# Fitting a minibinder to a Bilophila DUF2730 protein

The surface this binder covers runs along the helices of a DUF2730 family protein from Bilophila: a leucine-rich strip bordered by charged, polar and aromatic side chains. The binder has 74 residues, forming two helices joined by a loop. All structures and binding outcomes here are computational estimates, and none has been measured.

Target sequence: MKDLWNNIVTFGPWVLSAVQFAGLAALFWLRTTFVSSKTFADYAEETDRRVTDAEQSLKRITMKLDQLPRSEDIYNLKLLLKDLEGKQNALVEQNRGIAASLARVENQLAMLFEHHL

Starting binder: DKKKKKLIKSLKKLLNDVDKQEDKNEKLMDAIEDADDDDADSIKDIMKLAAEVKKAQAELEDKVDINILKVGLS

In silico complex, binder last:
Amino acid sequence: MKDLWNNIVTFGPWVLSAVQFAGLAALFWLRTTFVSSKTFADYAEETDRRVTDAEQSLKRITMKLDQLPRSEDIYNLKLLLKDLEGKQNALVEQNRGIAASLARVENQLAMLFEHHL
Amino acid sequence: DKKKKKLIKSLKKLLNDVDKQEDKNEKLMDAIEDADDDDADSIKDIMKLAAEVKKAQAELEDKVDINILKVGLS
Repeated sequence: MKDLWNNIVTFGPWVLSAVQFAGLAALFWLRTTFVSSKTFADYAEETDRRVTDAEQSLKRITMKLDQLPRSEDIYNLKLLLKDLEGKQNALVEQNRGIAASLARVENQLAMLFEHHL
Repeated sequence: DKKKKKLIKSLKKLLNDVDKQEDKNEKLMDAIEDADDDDADSIKDIMKLAAEVKKAQAELEDKVDINILKVGLS
């Protein structure tokens, strides 16, 4: 019985360290989520490259379509390709906004959990 | 001609899928704005949603590449 009390007193500072460790483990868990935020940013950059390549391909295709005899189907294809180009650029901008917002949330959480007075 | 009309239908479907992806991105942005900074579970749910949005967009861009190739071959 006295040995159990001495063990509790000896481990009293360890209980406080365990609370701090739990806080650090929660921050580490959130840093794993922040790794997911970086993964989204990397994917947004890859998507930007894919959209840029698609724009070049769409330009080439549109120029070839301009060389063909005009028809309603050719005109409709050109309109749809232009619309696709615009919508893909809008998606790239949305992804950049999402990546920035996730980075801001990541910083706010890291500062709250790691920050001291 | 029927091949061109099939391509037009495929592109219209693709544009609808792009609109759906824009809606998913907007929902994610709204979730980020509404997040409770003190709630770690709220942030975890946002990151799960972000992973789902990323996956859906990768699939969409694959469809875009396929449709661009189809038009280029026509």

The binder's first helix follows the target from D73 to L102, while its second faces target F40, Y43, T47 and R50. Each variant is built on the best design so far, called the reference, and compared with it. All substitutions are in the binder.

## Q21K and D38F

What is the net effect of Q21K and D38F on binding? A large predicted loss. Binder Q21 rests against target L91, while loop residue D38 has no steady partner. A charge beside leucine may be unfavorable, but the variant has no reliable pose to confirm this.

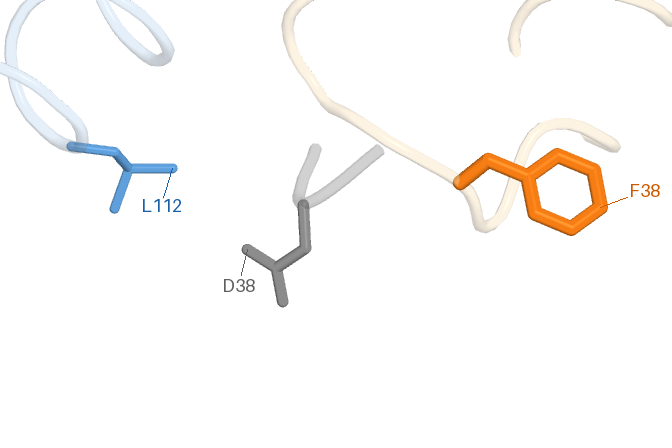
D38F near target L112, overlaid on the reference pose, with the old side chain gray, the new one orange and the target blue. These views use one predicted model apiece and draw its polar contacts as dashes; the text goes by what most predictions agree on, which may be fewer bonds.

## D37R, A50L, A58S and E61D

How does this set compare with the reference? It probably falls far short. Binder A58 contacts target Y43, and binder E61 reaches target T47, R50 and Q88. The shorter aspartate might miss those partners, though the new arrangement is uncertain.

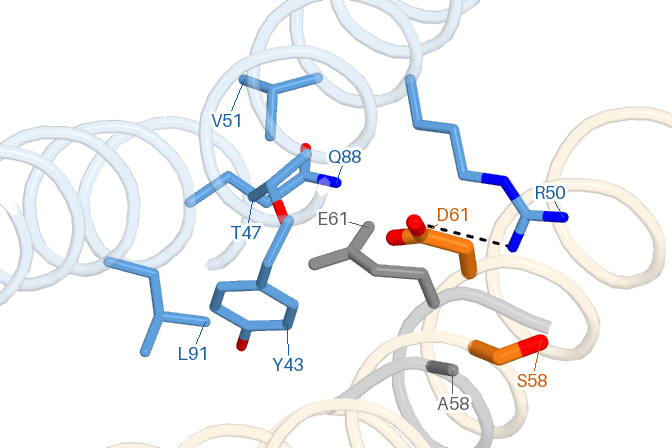
E61D and A58S with target Y43, T47, R50 and Q88.

## V18Y and K54H

What do V18Y and K54H mean for target engagement? It is predicted to be much weaker. Binder V18 fits against target K87 and L91, and binder K54 against target F40 and Y43. No dependable pose emerges, possibly because tyrosine crowds a site sized for valine.

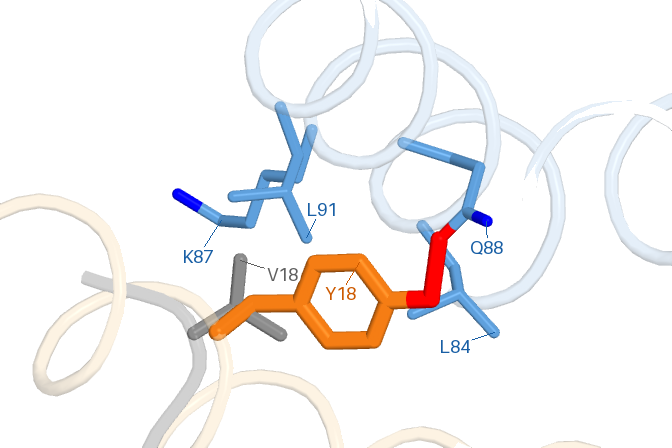
V18Y among target L84, K87, Q88 and L91.

## I43L and M47Q

How does binding change with I43L and M47Q? A large gain is predicted. In the binder's second helix, I43 only grazes target V105, whereas leucine settles against target E106 and L109. Position 47 trades target L102 for F34 and V35, bonding backbone to backbone with V35 and hydrogen-bonding to target E106.

Glutamine offers hydrogen bonding that methionine lacks, and leucine's different branching may fit better, but their contributions cannot be separated. Both carry forward.

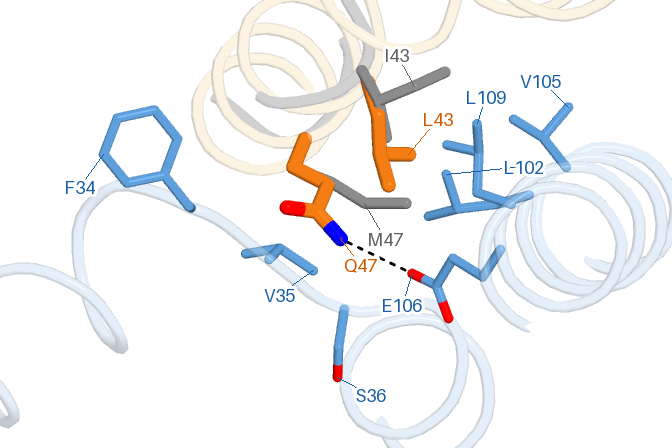
M47Q and I43L with target F34, V35, E106 and L109.

## A50Q, K54M and V71A

How do these substitutions fare against the reference? They probably do far worse. In the reference, binder A50 meets target V35 and F40, binder K54 meets target Y43, and binder V71 is peripheral. Without a trustworthy pose for the variant, the cause stays open.

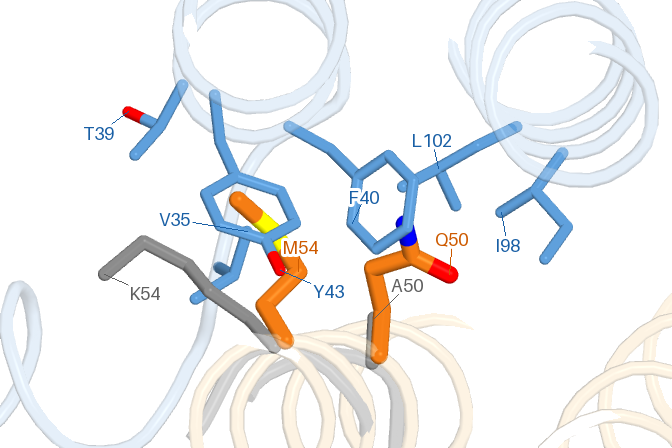
K54M and A50Q overlaid on the reference pose near target V35, F40 and Y43.

## E33D and G72A

What happens to engagement with E33D and G72A? It is expected to weaken sharply. Binder position 33 has no steady contact either way, while alanine at 72 turns a glancing touch on target I61 into packing. These contacts do not explain the loss.

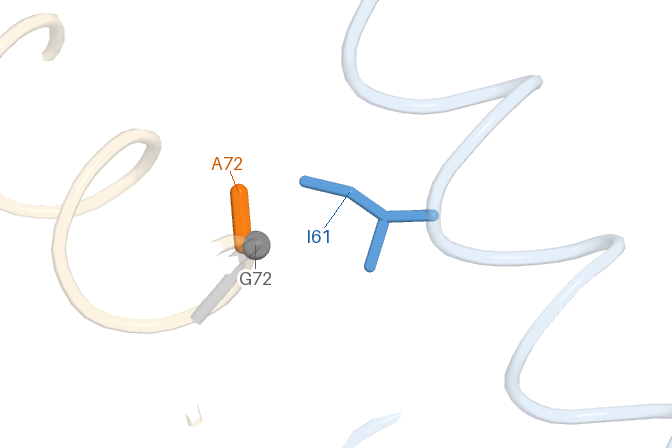
G72A beside target I61.

## K5L and L43F

What is the net result of K5L and L43F? A large computed loss in binding, with no convincing pose. Leucine cannot keep binder K5's salt bridge to target D73, and phenylalanine may be too bulky where binder L43 meets target E106 and L109.

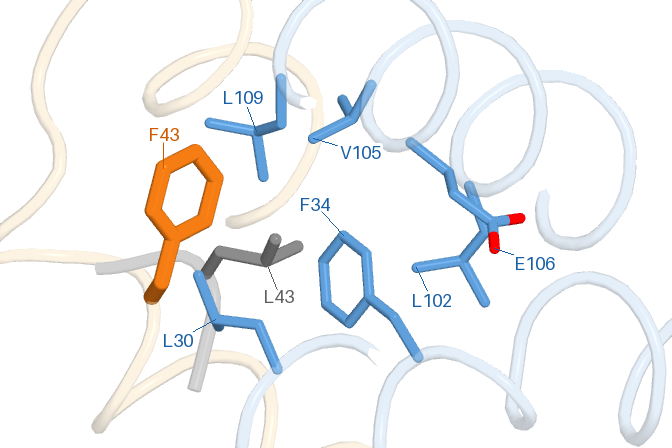
L43F with target F34, V105, E106 and L109.

## L15S, D37P and G72A

Where does this variant stand against the reference? Probably far below it. Binder L15 nestles among target L80, D83, L84 and K87, while the other two positions make little contact. Small, polar serine plausibly gives up that packing, although the variant cannot be placed reliably.

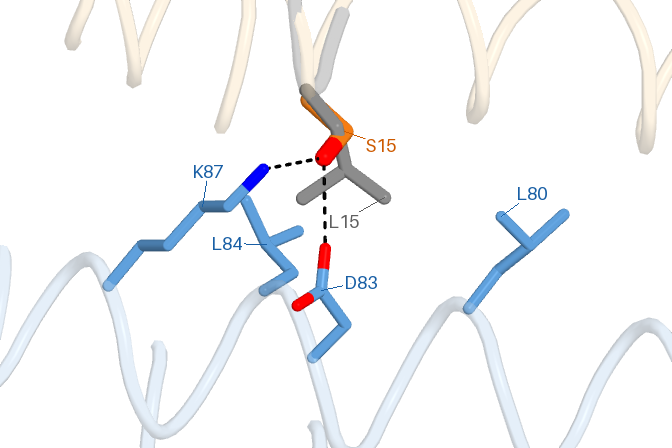
L15S among target L80, D83, L84 and K87.

## A58P and E61G

How does engagement respond to A58P and E61G? It is predicted to drop steeply. Proline replaces a backbone hydrogen bond to target Y43 with packing. Glycine keeps the backbone bond to target R50 but loses target T47 and Q88. Both residues also tend to destabilize helices, which may add to the cost.

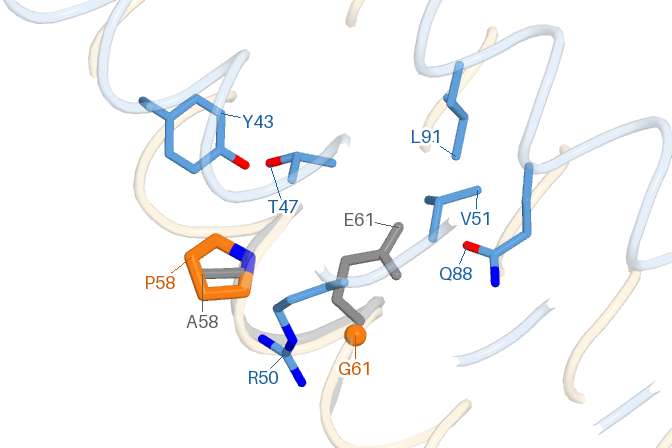
E61G and A58P with target Y43, T47, R50 and Q88.

## V18I, E22K, M29Q and Q47M

What do these substitutions do to binding overall? They bring a large predicted loss. Binder I18 keeps valine's partners, but K22 only brushes target L91 and Q94, and position 29 loses target G97. Methionine at 47 shifts to target S37, L102 and V105, abandoning the hydrogen bonds to target V35 and E106. The changes at 22 and 47 are plausible causes.

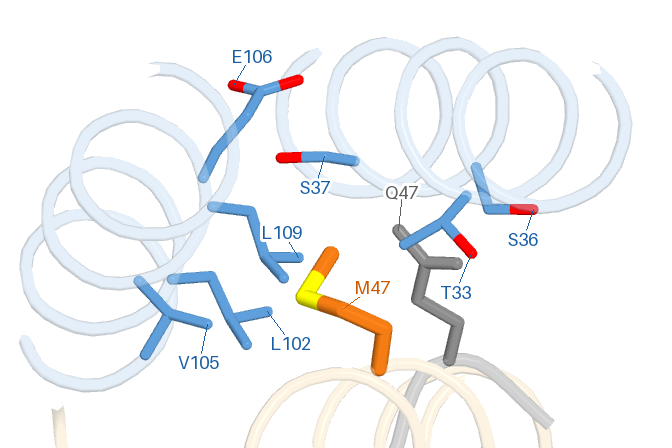
Q47M with target S37, L102, V105 and E106.

## E22L, M29Q and Q57G

How does this combination compare with the reference? It probably outperforms it. Binder L22 keeps glutamate's contact with target L91 and backbone bond to Q94, and adds target K87 and A90. Position 29 retains target I98 but loses G97, and glycine at 57 largely releases target Y43. Elsewhere, binder N25 gains a hydrogen bond to target N95, and binder L28 reaches target F40.

Leucine may suit the nonpolar patch better than glutamate, though it is not tested alone. All three substitutions carry forward.

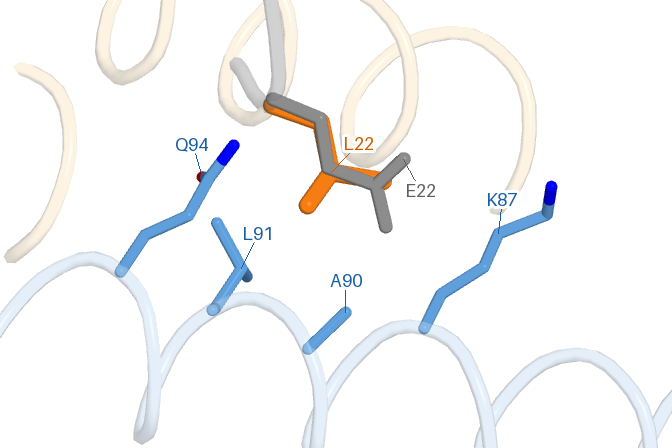
E22L with target K87, A90, L91 and Q94.

## V18L, L28F, Q29V and G72S

What follows for engagement from this set? A much weaker interaction is predicted, with no settled pose. Binder V18 touches target K87 and L91, and binder L28 spans target F40 and I98. Enlarging either may overcrowd the interface.

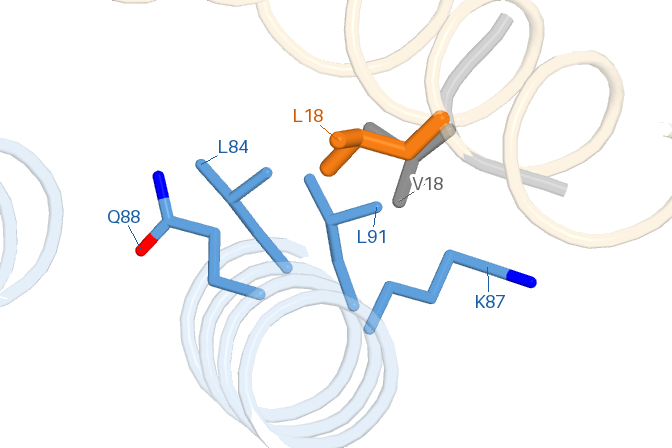
V18L among target L84, K87, Q88 and L91.

## L11M, A51M, E61Q and V64Y

What is the net effect of these substitutions? Modelled binding falls greatly. Binder Y64 adds target A54, but position 11 loses target L81 and position 51 loses target V35. Binder Q61 merely rests on target R50, without glutamate's hydrogen bonds or contact with target T47. The negative charge may matter beside that arginine.

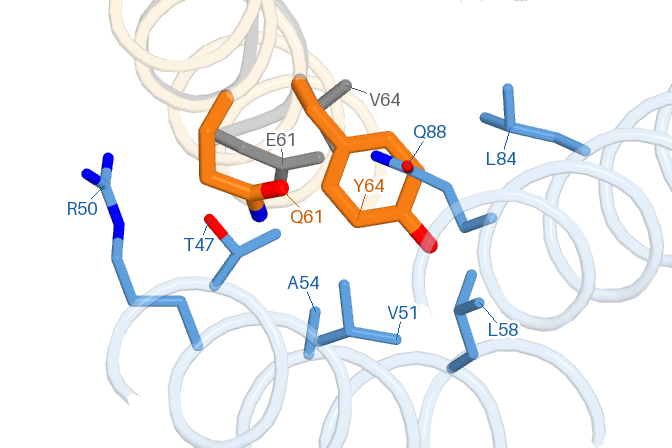
E61Q and V64Y with target T47, R50, A54 and Q88.

## L15F, D19S, N25M and D65V

How does this variant measure up to the reference? It probably performs far worse, and its placement is uncertain. The salt bridges from binder D19 to target K87 and binder D65 to target R50 cannot survive, nor can binder N25's side-chain hydrogen bonding. Phenylalanine at 15 may also fit poorly.

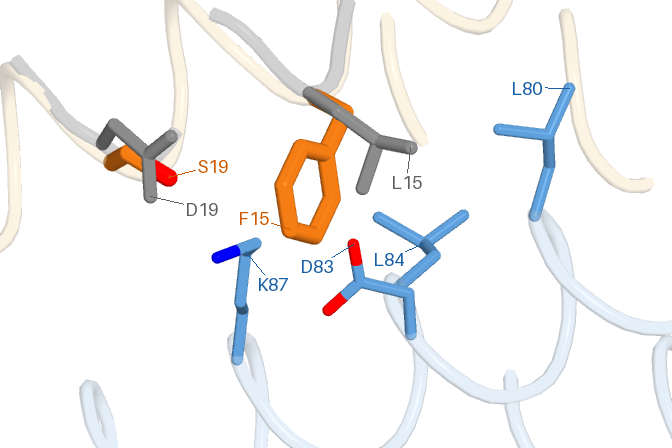
L15F and D19S overlaid on the reference pose near target L80, D83, L84 and K87.

## N25E, L43V and G72V

What is the consequence of this set for engagement? Little change is predicted, so the reference stays. Binder E25 loses the hydrogen bonds to target Q94 and N95 but adds target L91. Valine at 43 releases target E106 and L109, while valine at 72 engages target I61. Gains and losses may cancel.

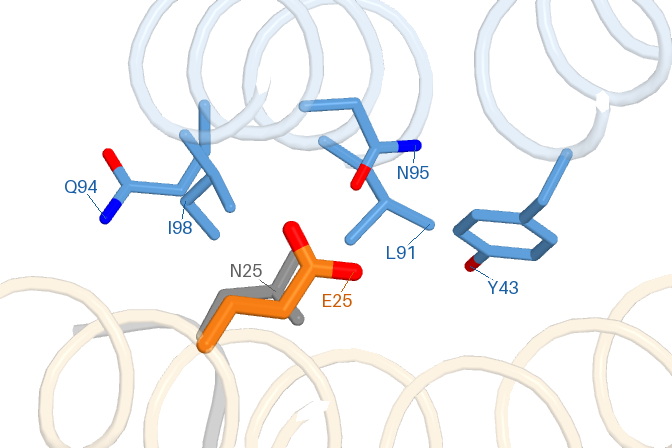
N25E with target L91, Q94, N95 and I98.

## L22I, N25L and D37H

How does binding shift with these substitutions? Essentially no net effect is predicted, and none is kept. Binder I22 loosens its packing, and L25 exchanges hydrogen bonds for contact with target L91. In the binder's loop, H37 meets target V105 and hydrogen-bonds to Q108, perhaps compensating.

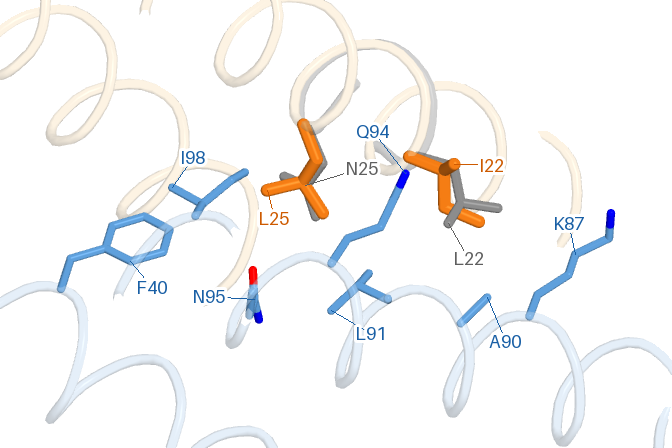
N25L and L22I with target K87, L91, Q94 and I98.

## L15F, G57L and D65E

How does this trio fare against the reference? Probably far worse, with no credible pose. Binder D65 pairs with target R50, and glutamate preserves the charge but lengthens the reach. Added bulk at 15, against target L80 and L84, or at 57, near target Y43, could also be responsible.

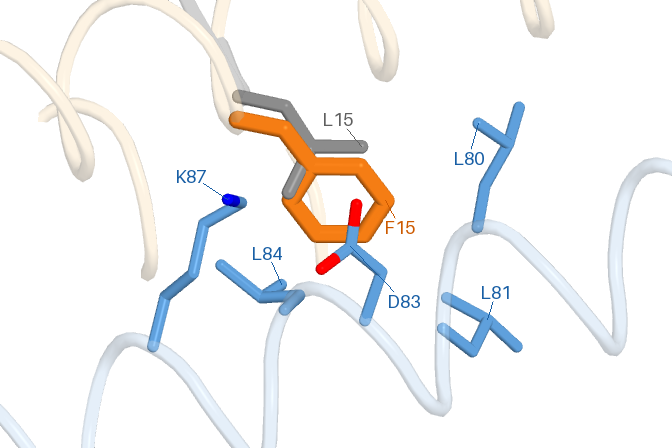
L15F overlaid on the reference pose near target L80, L84 and K87.

## E33D, D37P, A50Q and K54M

What does this set mean for engagement? It is predicted to be stronger, and all four substitutions are kept. Binder Q50 retains target F40 and adds a hydrogen bond to the backbone of target S36. Binder M54 covers target T39, F40 and Y43 as lysine does, but without a charge, which may suit the aromatic rings. Binder P37 firms up contact with target Q108, while D33 only skims target R104. Meanwhile, binder Q47 trades its bonds to target V35 and E106 for one to the T33 backbone.

Each of these substitutions also appears in a much poorer variant, so their value seems to depend on the surrounding sequence.

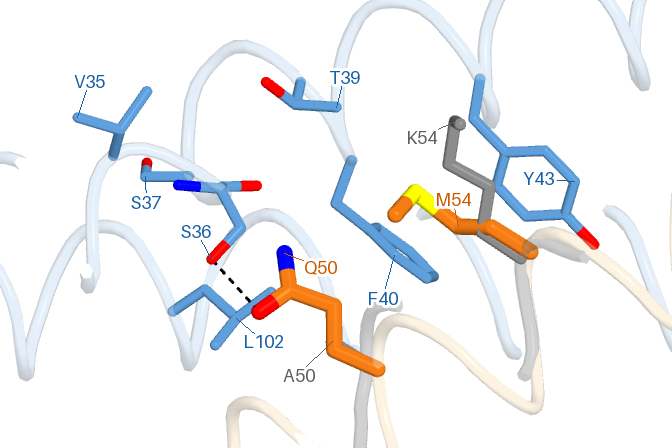
K54M and A50Q with target S36, T39, F40 and Y43.

## The resulting design

This last variant is the best overall, with predicted binding far above the start. It carries E22L, M29Q, E33D, D37P, I43L, M47Q, A50Q, K54M and Q57G.

Final binder: DKKKKKLIKSLKKLLNDVDKQLDKNEKLQDAIDDADPDDADSLKDIQKLQAEVMKAGAELEDKVDINILKVGLS

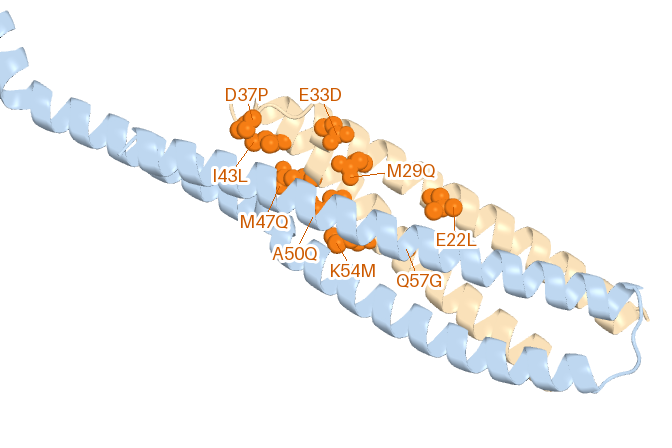
The final complex, with the target pale blue, the binder pale orange and side chains that differ from the start as orange spheres.

## What this target wants

The predictions favor a row of aliphatic side chains on the binder's first helix: I8, L11, L15, V18 and L22 along the target strip from L77 to L91, then L28 and I32 over target I98 and L102. Complementary charges flank the interface, with binder K5 facing target D73, binder D19 facing target K87, and binder E61, D62 and D65 around target R50.

On the binder's second helix, they favor leucine at 43, glutamines at 47 and 50 that can hydrogen-bond to the target backbone, and methionine at 54 over the aromatic patch. Binder position 25 appears more tolerant.

They argue against enlarging binder V18, putting serine or phenylalanine at 15, replacing E61, or removing salt bridges. Because every variant combines substitutions, these preferences are inferences, and an added contact alone does not guarantee better predicted binding.